User: The target is a DUF1877 domain-containing protein from Streptomycetaceae.

Target sequence: MAVTQQFARVAPDHLECCRATALDSPDADPGWDPPVDDTLDTDWALGGLLRYCRARVPDPGLTALLERVIDGDPGGDIGFLDHPGFYDGIDGPPRILSPAAVSDICRALDRVDLDDVLSGLPADPAEAAVACGFGGFKGDVRAYPARHFTATRDFFRSAALLGICMLVWRD

Starting nanobody, numbered sequentially: QVQLQESGGGLVQPGGSLRLSCAASGSISGIYTMGWYRQAPGKQREPVAISESNGRLLYAEPVKGRFTISRDNAQNKVYLQMNSLKPEDTAVYYCWLTLDGRGTQSWGQGTQVTVSS

Predicted complex (target, then binder):
């Protein structure tokens, strides 16, 4: 099963409810069951975009932004989500972005000129796929990361509007 | 490319109402999200209301219950009905649109809303 990048936008109060549920549960299950519209799966696209940017885009600020979006921030006292009731446990426990972090990231994402960023993508589709680490990819190598970047930016924008947290993990 | 043109801004007394309109033109195809941002003097531009492509409507807390976003997909327009306006709603309001899968977003030039007695 392929591991993909996951996001969930969540109110701090709801997260506290999940913490309380985990503490009261004999198996520590946080009772995590968000509305589907409050989750986002961006497949492998953001990891591929980051790989391409590290190799070909001389912009440490962009690289740091993508790393933060993909990996989240340390801390946040969310160890109770490191549980089979949250994710499959394959790739590291979930991380969190505070409402302030989400707002900062949203503003940074809004300033990204993705057409300019992708201008260094090799013209040959096979070379472009290699640059992003997309082994055996059969789609449009430029459109795929662009579509998911846009979805990610939209998702962060909505979370920033609501003033809520973002959970990030791979599952 | 997509071009956005706002209208409907102006000067209004506290408690009054305004309706902002935004018309999108150009190469609009596929699934898109539209919304409104605002920028008050000395502050950063912030989202106000978003009409997501799946039909979900989202509002910033200071405007909930007072502002209503709606859209006309046939005409590629989005509206912001602003009721019970307060002085803190004074800002330049920007229409905004993003196309799914293209990484492209478009901004209007902004329309001024001033709430003052």
């Amino acid at each position: 099963m392929a591991v993909t990048q996951q996001f969930a936008r969540v109110a701090p109060d709801h997260l506290e409810c999940c913490r309380a549920t985990a503490l009261d549960s004999p198996d520590a299950d946080p009772g995590w069951d968000p509305p589907v519209d409050d989750t986002l799966d961006t497949d492998w696209a953001l990891g591929g975009l980051l790989r391409y940017c590290r190799a070909r885009v001389p912009d440490p600020g962009l690289t740091a932004l993508l790393e933060r979006v993909i990996d989240g921030d340390p801390g946040g006292d969310i160890g109770f989500l490191d549980h089979p009731g949250f994710y499959d446990g394959i790739d590291g426990p979930p991380r969190i972005l505070s409402p302030a972090a989400v707002s900062d990231i949203c503003r940074a994402l809004d300033r990204v000129d993705l057409d300019d960023v992708l201008s260094g993508l090799p013209a040959d589709p096979a070379e472009a796929a290699v640059a992003c680490g997309f082994g055996g990819f059969k789609g449009d190598v430029r459109a795929y990361p662009a579509r998911h970047f846009t979805a990610t930016r939209d998702f962060f924008r909505s979370a920033a509007l609501l003033g809520i947290c973002m959970l990030v993990w791979r599952d | 490319q997509v071009q956005l043109q706002e209208s409907g801004g102006g000067l209004v007394q506290p408690g009054g109402s305004l309706r902002l309109s935004c018309a999108a033109s150009g190469s609009i195809s596929g699934i898109y999200t539209m919304g409104w941002y605002r920028q008050a003097p000395g502050k950063q531009r912030e989202p106000v209301a978003i009409s997501e492509s799946n039909g979900r409507l989202l509002y910033a807390e200071p405007v909930k219950g007072r502002f209503t976003i709606s859209r006309d997909n046939a005409q590629n327009k989005v509206y912001l009905q602003m009721n019970s306006l307060k002085p803190e709603d004074t800002a330049v309001y920007y229409c905004w649109l993003t196309l799914d899968g293209r990484g492209t977003q478009s901004w209007g030039q902004g329309t001024q809303v001033t709430v003052s007695s």

Advisor: All structures here are predicted, and every effect on binding is a judgment from how a model rates the interface, not a measurement.

User: What does the binder edit R56I do?

Advisor: It is strongly disfavored by the calculation. In CDR2, R56 forms a salt bridge with the target's D38, although it also lies near the like-charged R9. With isoleucine, the model cannot place the binder reliably. Either the lost charge or the stiffer, branched shape could be responsible.

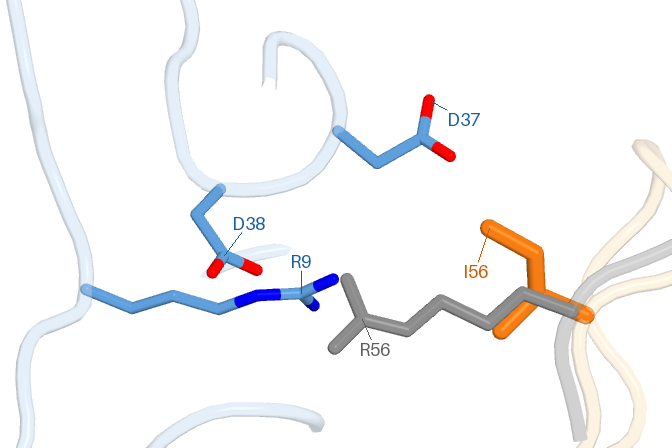
R56I near target R9, D37 and D38, with the old side chain gray, the new one orange and target residues blue. The close-ups each come from a single predicted structure, whose polar contacts are dashed; only those that persist from model to model count as bonds in the text.

User: And E52Q, also in CDR2?

Advisor: Computed binding goes down. E52 makes a salt bridge with target R9 and a hydrogen bond to target S158, whereas the mutant has no dependable docking. Glutamine keeps the size but drops the charge, which suggests that the charge matters.

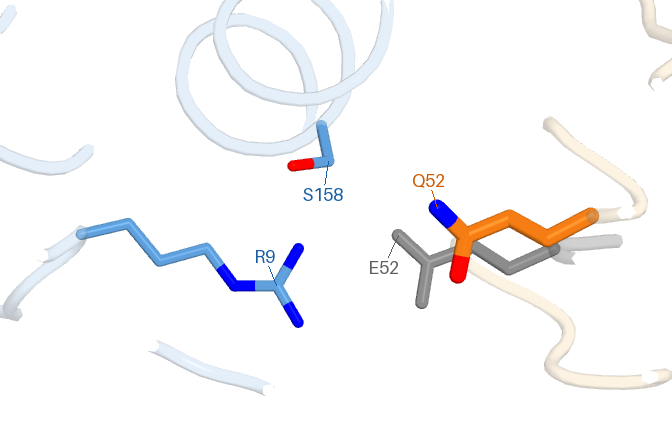
E52Q with target R9 and S158.

User: How does R56K compare?

Advisor: The modelled interface holds about level. Lysine stays near target R9 but gives up the salt bridge to D38, so that bridge appears dispensable. The starting sequence remains the working design.

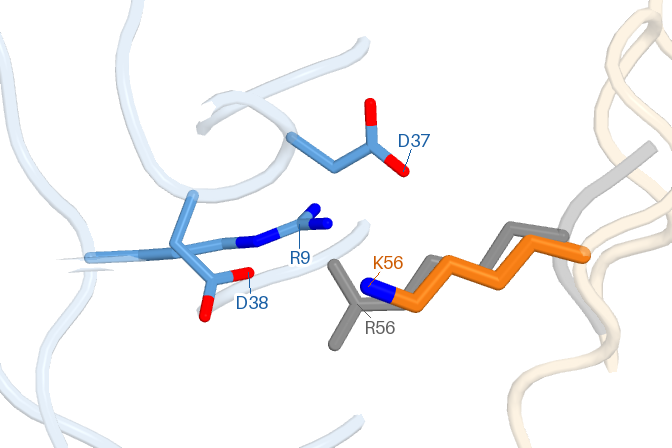
R56K beside target R9, D37 and D38.

User: What about R56Y?

Advisor: Computed binding falls sharply. The arginine's link to target D38 gives way to a complex the model cannot settle on. A broad, rigid ring may fit poorly where flexible arginine and lysine both sit.

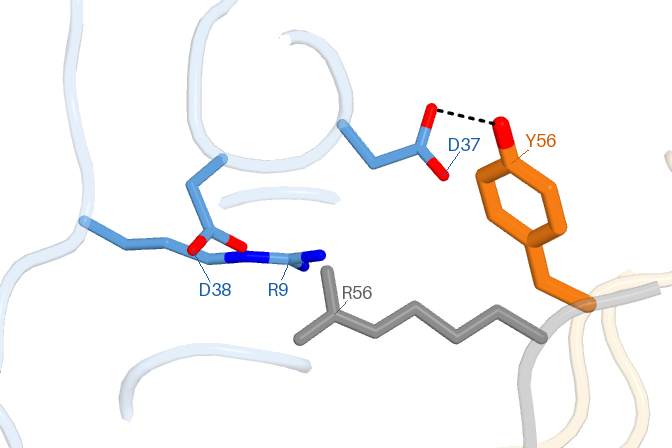
R56Y with target R9, D37 and D38.

User: And R56L?

Advisor: The calculation has no real preference, so R56 stays. Leucine rests against target D37 instead of pairing with D38, and no longer puts a positive charge near R9. Charge thus seems optional here. Shape is the likelier problem with tyrosine and with isoleucine, which branches closer to the backbone than leucine does.

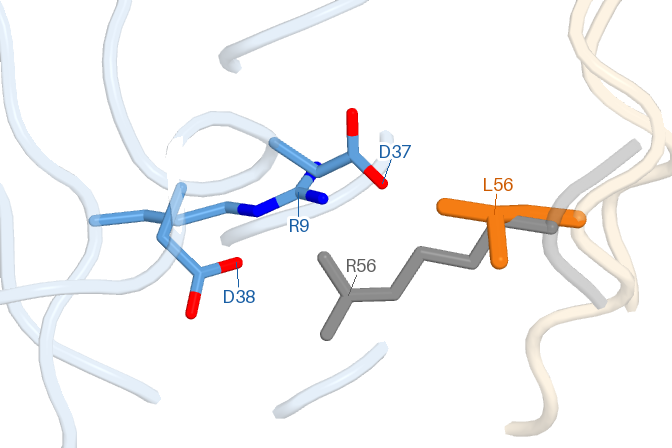
R56L next to target R9, D37 and D38.

User: What happens with E52Y?

Advisor: The modelled interface deteriorates severely. Glutamate's bonds to target R9 and S158 are replaced by no trustworthy binding arrangement. Tyrosine has a hydroxyl, but it is bulky and offers arginine no opposite charge.

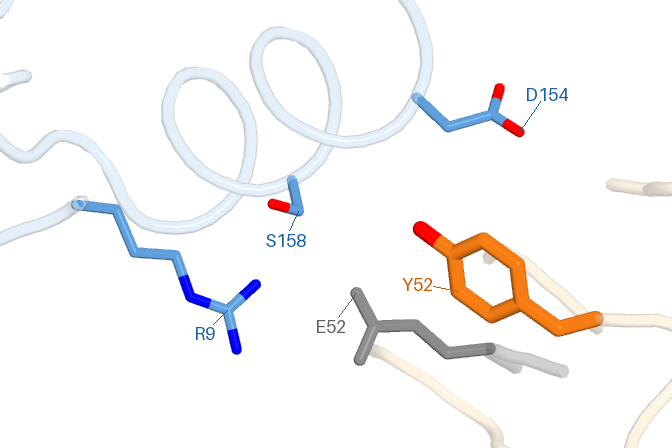
E52Y among target R9, D154 and S158.

User: How about E52S?

Advisor: This mutant is heavily disfavored by the calculation, and its placement is uncertain. Serine is neutral and probably too short to span target R9 and S158 as glutamate does. Small, similar-sized and large neutral replacements all lose ground, pointing to a need for the negative charge.

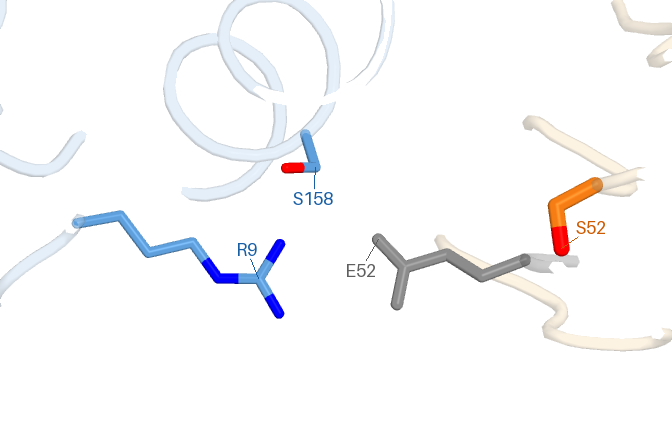
E52S with target R9 and S158.

User: In CDR3, what does G103N do?

Advisor: Computed binding is essentially unchanged. The backbone of G103 hydrogen-bonds to target T150 and R153, while asparagine leans on L114 instead. The exchange seems to come out even, and glycine is kept.

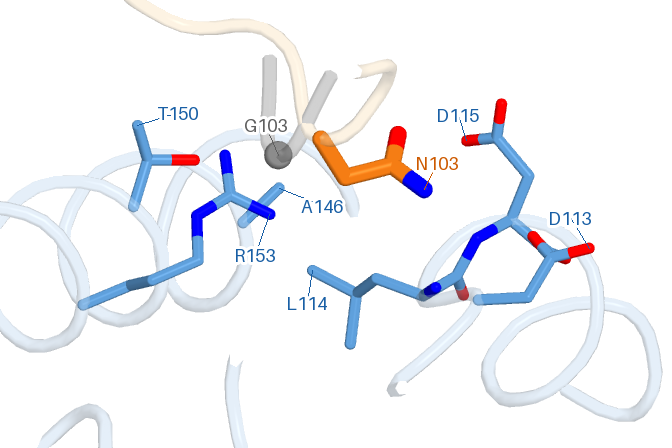
G103N near target D113, L114, D115, A146, T150 and R153.

User: And T98S, in the same loop?

Advisor: The modelled interface improves. T98 only grazes target T150, R153, D154 and R157, but S98 makes a hydrogen bond to D154. Removing the methyl group may free the hydroxyl to face the carboxylate. T98S joins the working design.

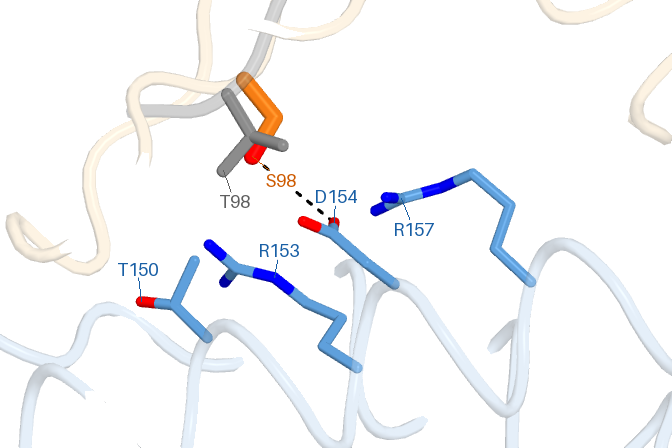
T98S with target T150, R153, D154 and R157.

User: What about M34T, in CDR1?

Advisor: Computed binding goes up substantially, and the edit is carried forward. Neither residue at 34 touches the target consistently. Elsewhere, binder L58 gains a contact with target L162, but that hardly explains so large an effect. This position usually faces a nanobody's core, so it may act by shifting the loops.

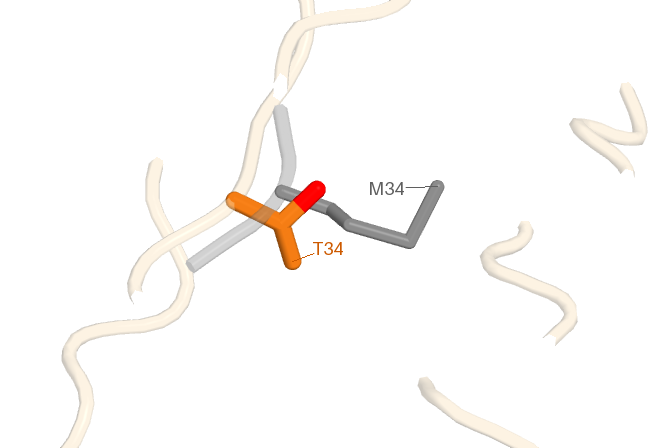
M34T, with no target residue near enough to be drawn.

User: How does T104R fare?

Advisor: It is neither favored nor disfavored by the calculation. In CDR3, T104 brushes target D115, T150 and R153, and arginine reaches D115 to form a salt bridge. An exposed charge pair competes with water, which may be why it adds nothing here. T104 stays.

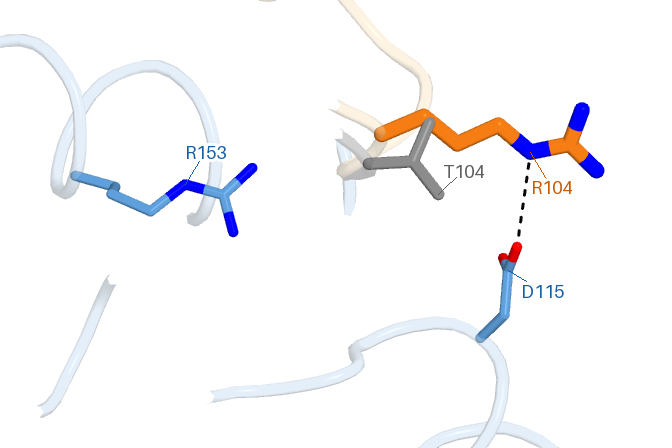
T104R with target D115 and R153.

User: And R102K, nearby in CDR3?

Advisor: Computed binding hardly moves. R102 has only glancing contact with target D115, A146 and T150, and lysine skims just the latter two. There seems little to lose, and the working design keeps arginine.

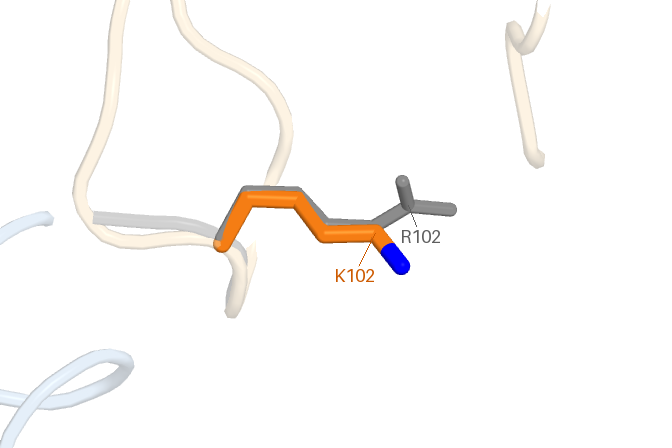
R102K, with no target residue in drawing range.

User: What does S98R do?

Advisor: The modelled interface deteriorates markedly. Arginine replaces serine's hydrogen bond to target D154 with a salt bridge and presses against T150. However, binder G103 loses its backbone hydrogen bond to T150, and binder Q105 loses its bond to the backbone of target D110. The long side chain probably pushes CDR3 out of place, so S98 is retained.

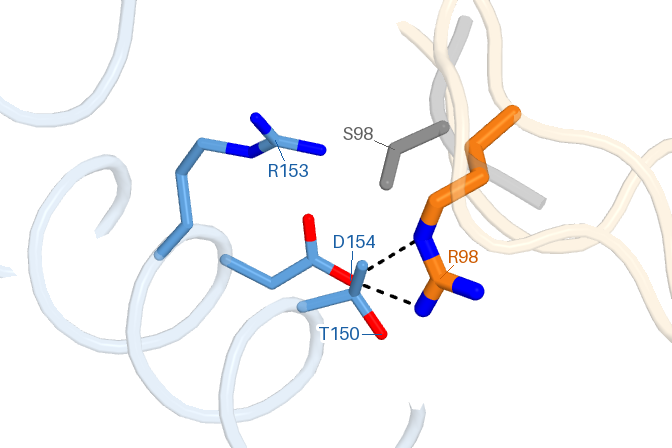
S98R with target T150, R153 and D154.

User: What about R102Y?

Advisor: Computed binding stays about where it is. Tyrosine loses arginine's faint contact with target D115 and only skirts A146 and T150. The ring apparently finds no surface to nestle into, and the edit is not kept.

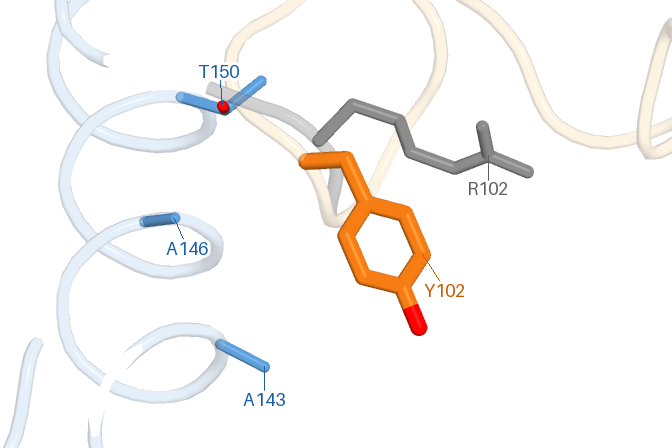
R102Y near target A143, A146 and T150.

User: And T33S, in CDR1?

Advisor: The calculation favors it, and it enters the working design. T33 lies against target D154, whereas S33 hydrogen-bonds to it, giving that aspartate a second serine partner. Binder R102 also gains a salt bridge to target D115, and binder T104 a backbone hydrogen bond to target R153. The smaller side chain may let the loops settle closer.

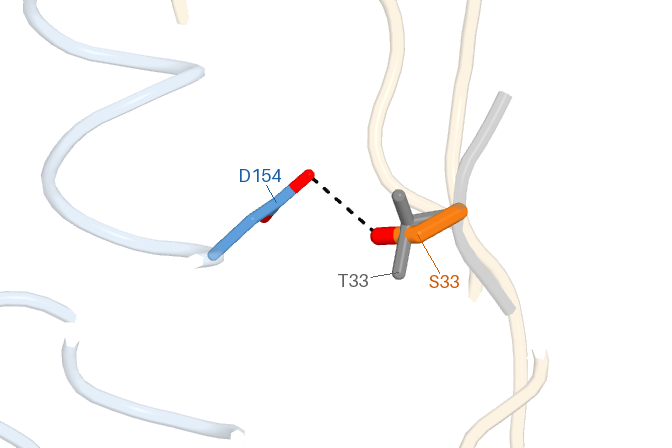
T33S with target D154.

User: How does R102N compare now?

Advisor: The modelled interface is much the same. R102 now pairs with target D115 while sitting near the like-charged R142, and asparagine just grazes L114 and A146. Binder T104 also loses its backbone bond to R153. Relief from repulsion may offset these losses, or the contacts may count for little. R102 stays.

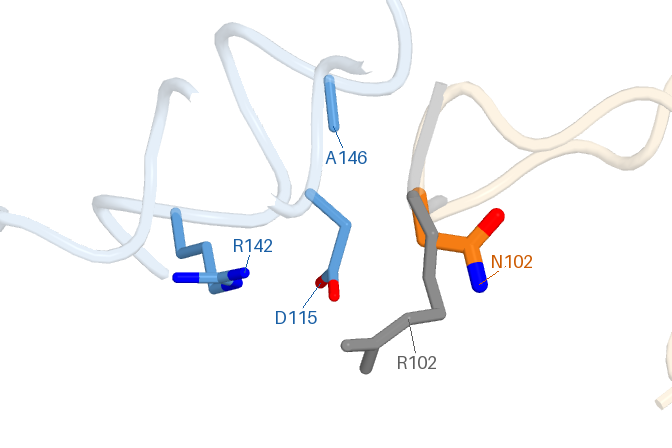
R102N with target D115, R142 and A146.

User: What happens with L58Q, in CDR2?

Advisor: Computed binding drops, so leucine is kept. L58 sits against target S158, while glutamine makes only fleeting contact with R9, L161 and L162. Binder W107 picks up a contact with target D110, but the R102 salt bridge and the T104 backbone bond disappear. R102N loses those two without penalty, so the likelier cause is a polar amide beside a leucine-rich patch.

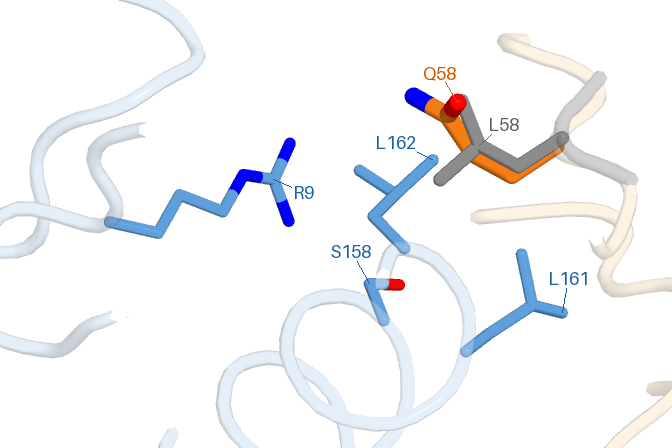
L58Q among target R9, S158, L161 and L162.

User: Which design is best overall?

Advisor: The one carrying T33S, M34T and T98S. Its modelled interface is confidently placed and greatly improved over the start.

Final sequence: QVQLQESGGGLVQPGGSLRLSCAASGSISGIYSTGWYRQAPGKQREPVAISESNGRLLYAEPVKGRFTISRDNAQNKVYLQMNSLKPEDTAVYYCWLSLDGRGTQSWGQGTQVTVSS

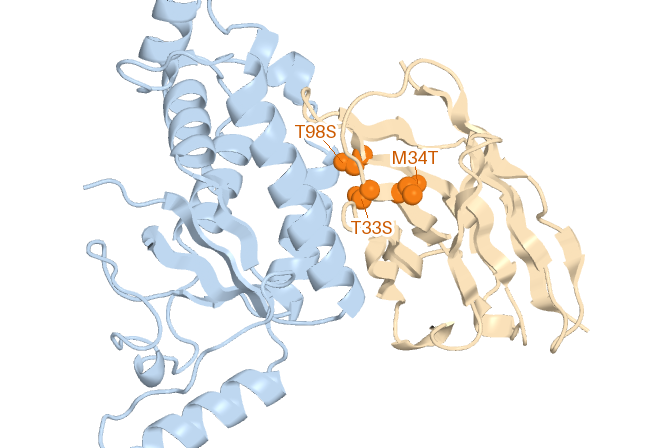
The whole final complex, with the target pale blue, the binder pale orange and side chains that differ from the start as orange spheres.

User: What does this target want from a binder?

Advisor: The predictions favor small hydroxyl side chains facing target D154, with serine ahead of threonine at binder positions 33 and 98. They also favor glutamate at 52, meeting target R9 and S158, and leucine over glutamine at 58. Threonine at 34 is strongly preferred to methionine, apparently indirectly.

The rest of the modelled interface centers on target R157, which binder Y37, I50, W96 and Q105 surround with aromatic, aliphatic and hydrogen-bonding groups. Binder P47 and I50 cover target L161, Y37 and Q105 bond to target D110, and Q44 bonds to target R107. These binder positions are not varied, so their importance is inferred from contacts alone.

Binder position 56 accepts arginine, lysine or leucine, and the edits at 102, 103 and 104 make little difference. The predictions argue against neutral residues at 52, isoleucine or tyrosine at 56, and arginine at 98, where a new salt bridge comes at the expense of neighboring hydrogen bonds.